# Side-Chain Substitutions in a Minibinder for a Head-Tail Connector Protein

A surface that mixes nonpolar and charged side chains poses a chemical problem: a binder must displace water from the former while leaving the latter solvated or suitably paired. The surface in this case was a largely helical site on the phage gp6-like head-tail connector protein from Alcaligenaceae. All structures and binding effects described here were computed, not measured.

Target sequence: MAAVLLEFLAAEEPLSVDQVKLHCKIDHDDEDLMLSSIVIPAARQLAEARTGAALRMARYREQLPSLTNYPLSLGQVVEICELNVGGKLVPAAAYTLADLGTEARIDAPGYGGLSGVVTYRAGVEDFGRIPSVVSWMLLACGWMYKHRALLAKGEAVQEMPRSFTDSLLLPVTQPRRF

Starting minibinder, 66 residues: SYAAKIAELKAKIAAKKAELQAEVSKQEPDWQEILKLLSALFKLVKELVKYMKLEAEAQGGGHHHH

A model of the two together, with the target as the first chain:
Amino acid sequence: MAAVLLEFLAAEEPLSVDQVKLHCKIDHDDEDLMLSSIVIPAARQLAEARTGAALRMARYREQLPSLTNYPLSLGQVVEICELNVGGKLVPAAAYTLADLGTEARIDAPGYGGLSGVVTYRAGVEDFGRIPSVVSWMLLACGWMYKHRALLAKGEAVQEMPRSFTDSLLLPVTQPRRF
Amino acid sequence: SYAAKIAELKAKIAAKKAELQAEVSKQEPDWQEILKLLSALFKLVKELVKYMKLEAEAQGGGHHHH
């Protein structure tokens, strides 16, 4: 829950404006800024929130109450950049990242039971490996684009169909933790 | 020029984007609130693009500094 985004490392969103325009059958450029600055980032943020995965490659920081095989808040962690315990940097050889598919853990045996601040890089470098997640984000963009004039229609908003669309996110969806 | 209006619109857009980001990051986001924020952002971005075009036309488009 407590991972804080420090900075995006990927210069671009996972979706391009051209991909969204093709999906939505948009044949003009008048809304390109709205798509690139609003719709596409919102779709990516929604996918990240539903899955617990970082999709756009970024650097994150979070405080952990334990360093004994402890889960990180985000999935798709590619490396731990640093670990700080008691205000001191821990040598890289003293901790390891365990990638369990949709979730990631840190283990620092010499620091067991201690809390620490971890900085890590998370995201997906090749979206070709998760084409269903790309499809989900395109569906979200399409839904948001179709309903962008909510006031003009005067209708109550319905969610995207969850039973079908949520299955598209399974490749990166973290198991729920209680 | 239209610079002051453009700066005002950019500030409003940034504030609304922060509200949208906070909502979409919730454990259970409210889809009606998301679309309300999107609707407001679409209006602001459309207005921003309008004034950016007017500013470019007022500056002549081809003006260069050497």

Each mutant was compared with its parent, the best design up to that point. Target residues are labelled as such, and all others belong to the binder.

## The central face of helix 2

The F42Y substitution added a hydroxyl to a ring that lay against target M34, V39 and R148. The mutant's predicted binding was judged better than the parent's. Y42 touched target E31, M34 and R148 and formed a hydrogen bond to the glutamate. The gain probably came from adding a polar partner while preserving the aromatic ring, and F42Y was carried forward.

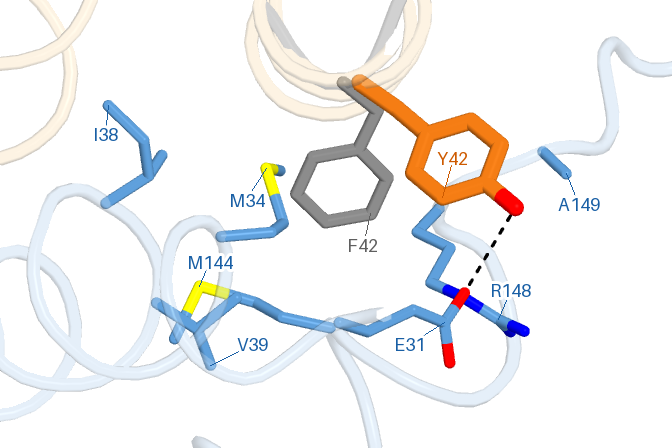
F42Y is shown near target E31, M34, V39 and R148, with the old side chain gray, the new one orange and target residues blue. Throughout, dashed lines are the polar contacts of just the one model drawn; the text counts only contacts that most of the models share.

L41D put a carboxylate in place of the leucine resting on target I38. The predicted effect on affinity was severely detrimental. The complex could not be modelled reliably, but a charge would plausibly be a poor partner for isoleucine. L41 was retained.

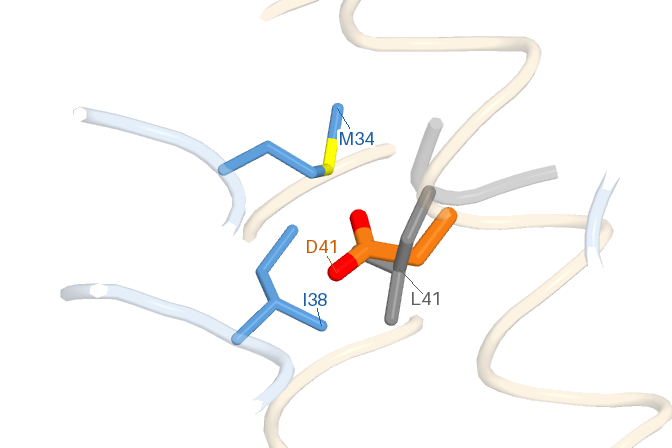
L41D is shown beside target M34 and I38.

L38M exchanged the branched leucine touching target M144 for a longer, more flexible side chain. With this substitution, the binder was predicted to hold the target less tightly. M38 reached target I38 and V39 as well as M144, while binder Q32 lost contact with target V157. Leucine's compact shape may have mattered more than extra reach, and it stayed.

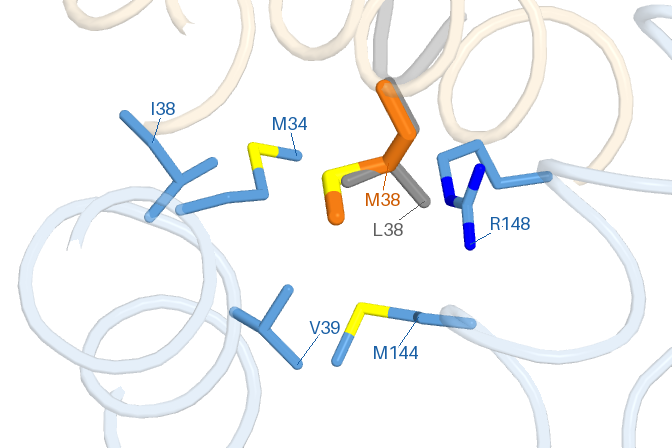
L38M is shown among target I38, V39 and M144.

V45L enlarged a side chain that sat against target L33 and M34. Computed binding was far worse than the parent's. L45 kept both neighbors and binder L35 gained contact with target R148, but Y42 lost its hydrogen bond to target E31. The added bulk may have shifted the helix on the target, so V45 was kept.

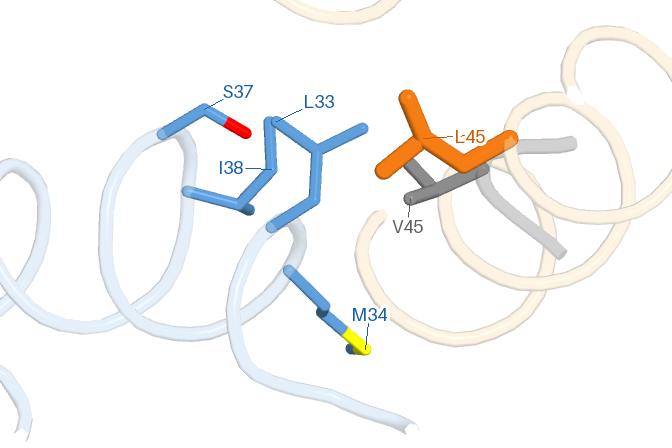
V45L is shown with target L33, M34, S37 and I38.

## The polar edge of helix 2

Q32E converted an amide touching target V157 into a carboxylate. It left the design a stronger binder in the prediction. E32 no longer lay against that valine and only grazed target L151, so the contacts did not explain the gain. Q32E joined F42Y in the parent.

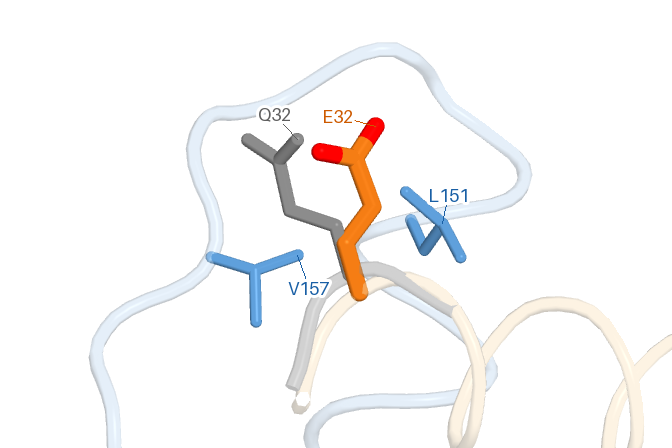
Q32E is shown near target L151 and V157.

S39D replaced a serine that had only glancing contact with target R148 and A152. Its computed effect was to improve binding. D39 lay against target R148 and L151 and formed a salt bridge with the arginine, which binder L38 now touched as well. Charge pairing was the likely benefit, and S39D was carried forward.

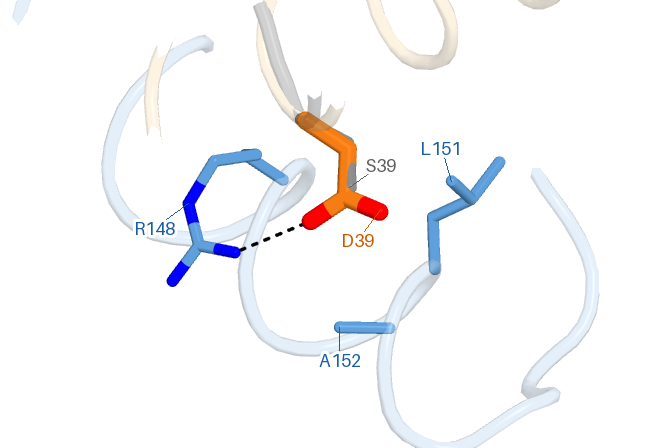
S39D is shown with target R148, L151 and A152.

D39A then cut that aspartate, with its salt bridge and its contact with target L151, back to a methyl group. Against the new parent, predicted binding was judged worse. A39 merely brushed target R148, although binder L41 gained contact with target M34. Alanine favors helices more than aspartate does, so the result suggested that the carboxylate itself was valuable. D39 remained.

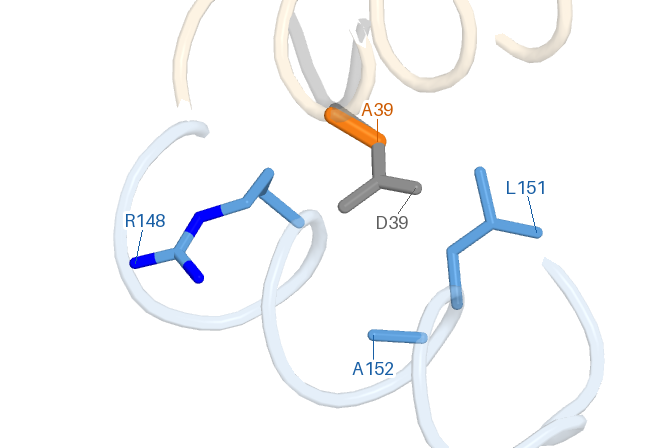
D39A is shown beside target R148, L151 and A152.

## Leucines along helix 2

L35M altered a residue surrounded by target W143, H147, R148 and V157. The calculation pointed to essentially no effect on affinity. M35 gave up target W143, kept the other neighbors and added target M144 and L151. One nonpolar arrangement apparently served as well as the other, and the parent kept L35.

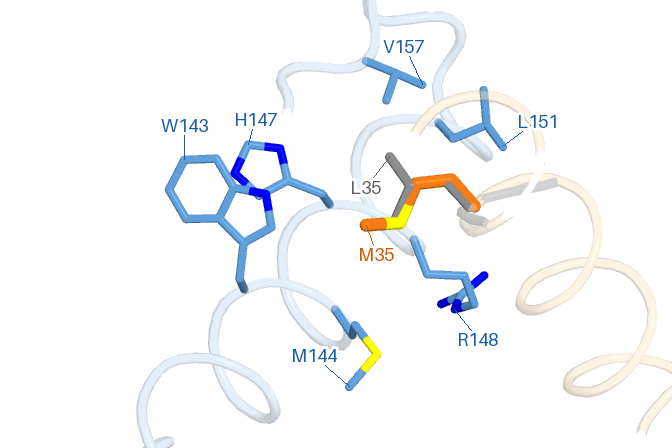
L35M is shown among target W143, M144, H147, R148, L151 and V157.

L41P placed proline where leucine met target I38. The modelled binder appeared to bind far less tightly. P41 still touched that isoleucine, but D39 no longer nestled against target R148. Proline lacks the backbone amide hydrogen used in a helix and may have distorted this one. Together with L41D, it suggested a need for a nonpolar residue suited to a helix, and leucine stayed.

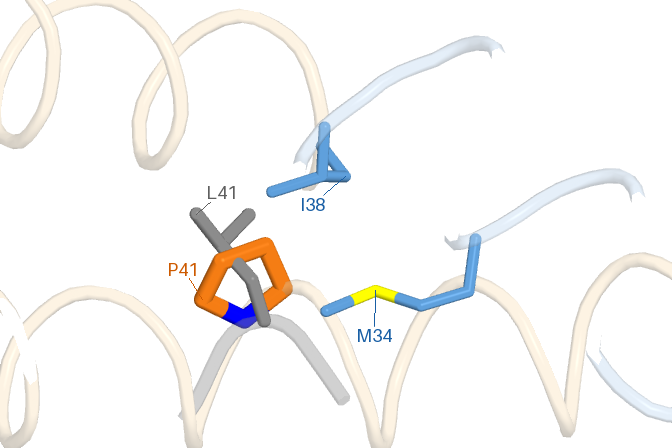
L41P is shown near target M34 and I38.

## The flank on helix 1

Q21N shortened an amide side chain lying against target Q45. Predicted binding was on par with the parent's. N21 kept the contact and added a hydrogen bond to the same glutamine, which may have done little more than replace bonds to water. The substitution was not adopted.

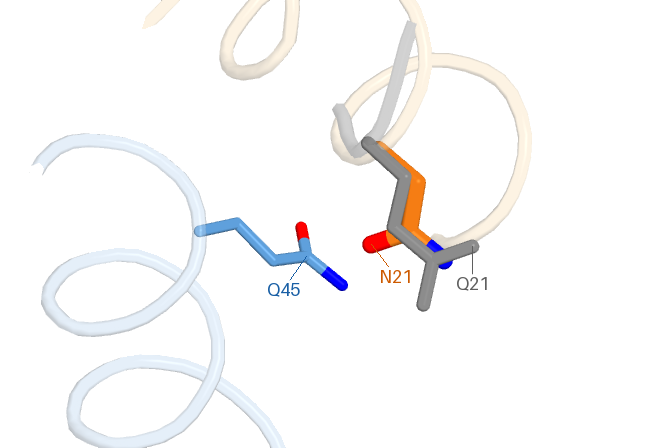
Q21N is shown beside target Q45.

## The center and rim of helix 2

L38H introduced a polar ring where leucine now touched target M144 and R148. In the prediction, this left a much weaker binder. H38 retained both neighbors and added target M34 and V39. As with methionine, wider contact did not help; the ring probably fitted poorly and was costly to remove from water. L38 was kept.

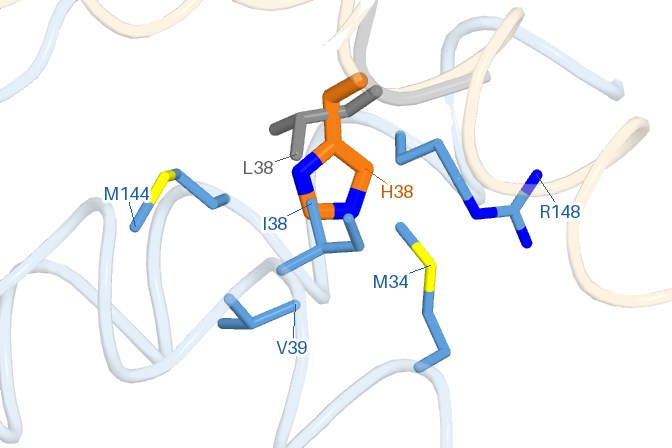
L38H is shown among target M34, V39, M144 and R148.

E32W set a large aromatic group in place of the glutamate that skimmed target L151. It did essentially nothing to computed binding. W32 rested on target L151 and V157, and this packing may have offset whatever the glutamate had contributed. The parent retained E32.

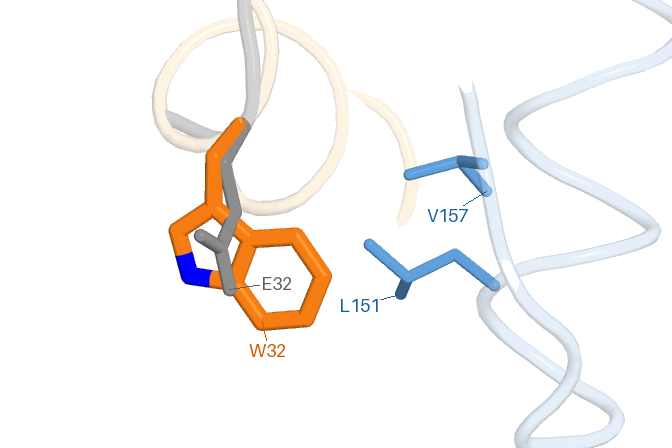
E32W is shown with target L151 and V157.

K36L removed the positive charge from another residue in marginal contact with target L151. The mutant's predicted binding was judged equivalent to the parent's. L36 made fuller contact with that leucine, but nonpolar packing at this rim seemed to offer little net benefit. K36 stayed.

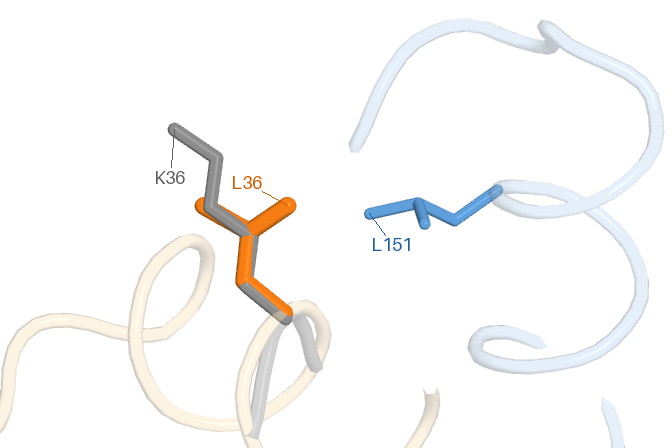
K36L is shown next to target L151.

Y42E substituted a carboxylate for the tyrosine that hydrogen-bonded to target E31 and lay against target M34 and R148. The expected effect on affinity was strongly detrimental. E42 kept the latter two contacts and formed a salt bridge with target R148, but it sat near the like charge of target E31. Meanwhile, D39 lost both its packing and its salt bridge with the arginine. Repulsion, competition for one partner and loss of the ring probably combined, and Y42 was retained.

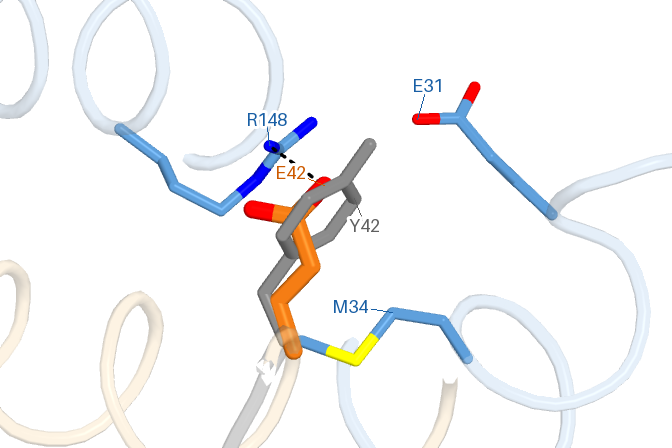
Y42E is shown with target E31, M34 and R148.

L38D placed a short acidic side chain where leucine contacted target M144 and R148. The binder was predicted to bind much less tightly. No dependable model of the complex emerged, so new contacts could not be assigned. Burying a charge among largely nonpolar neighbors was the probable cost, despite the nearby arginine, and the parent was unchanged.

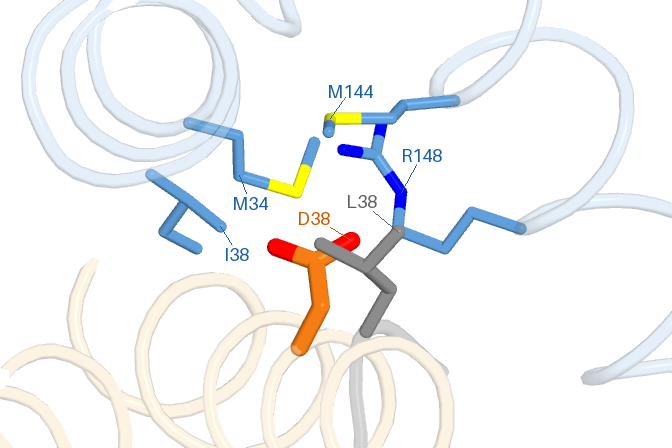
L38D is shown among target M34, I38, M144 and R148.

## The interface as a whole

The best design carried F42Y, Q32E and S39D. Its predicted binding was far better than that of the starting design, and its interface was modelled with confidence.

Final sequence: SYAAKIAELKAKIAAKKAELQAEVSKQEPDWEEILKLLDALYKLVKELVKYMKLEAEAQGGGHHHH

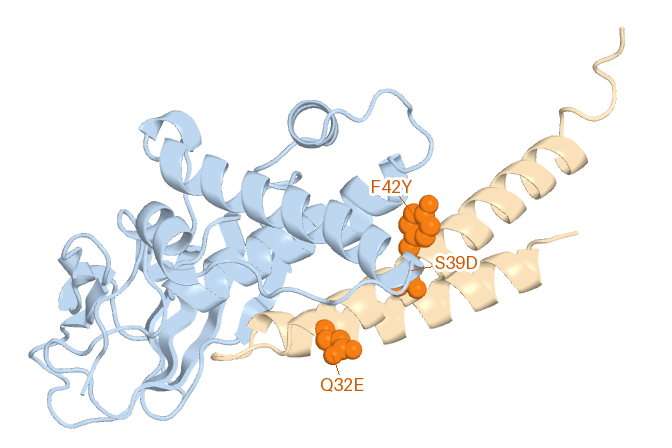
The whole final complex is shown with the target pale blue, the binder pale orange and the side chains changed by F42Y, Q32E and S39D as orange spheres.

The predictions favored a closely fitted nonpolar face on helix 2: L38 against target M144, L41 against target I38, and the smaller V45 against target L33 and M34. Beside it they favored specific polar pairs, with tyrosine at position 42 for target E31 and aspartate at 39 for target R148. Glutamate was preferred to glutamine at 32, with tryptophan doing about as well, and positions 21, 35 and 36 tolerated the substitutions tried.

Other modelled contacts went untested. K17 hydrogen-bonded to the backbone of target S37, V24 met target Q45 and L46, and E28 paired with target R162. W31 lay among target L46, W143, E159 and M160, while V49 touched target L33.

The predictions argued against aspartate at 38 or 41, histidine or even methionine at 38, proline at 41, the bulkier leucine at 45, and an acid at 42 beside target E31. Overall, they favored matching each side chain's shape and charge to its neighbors over simply adding contacts.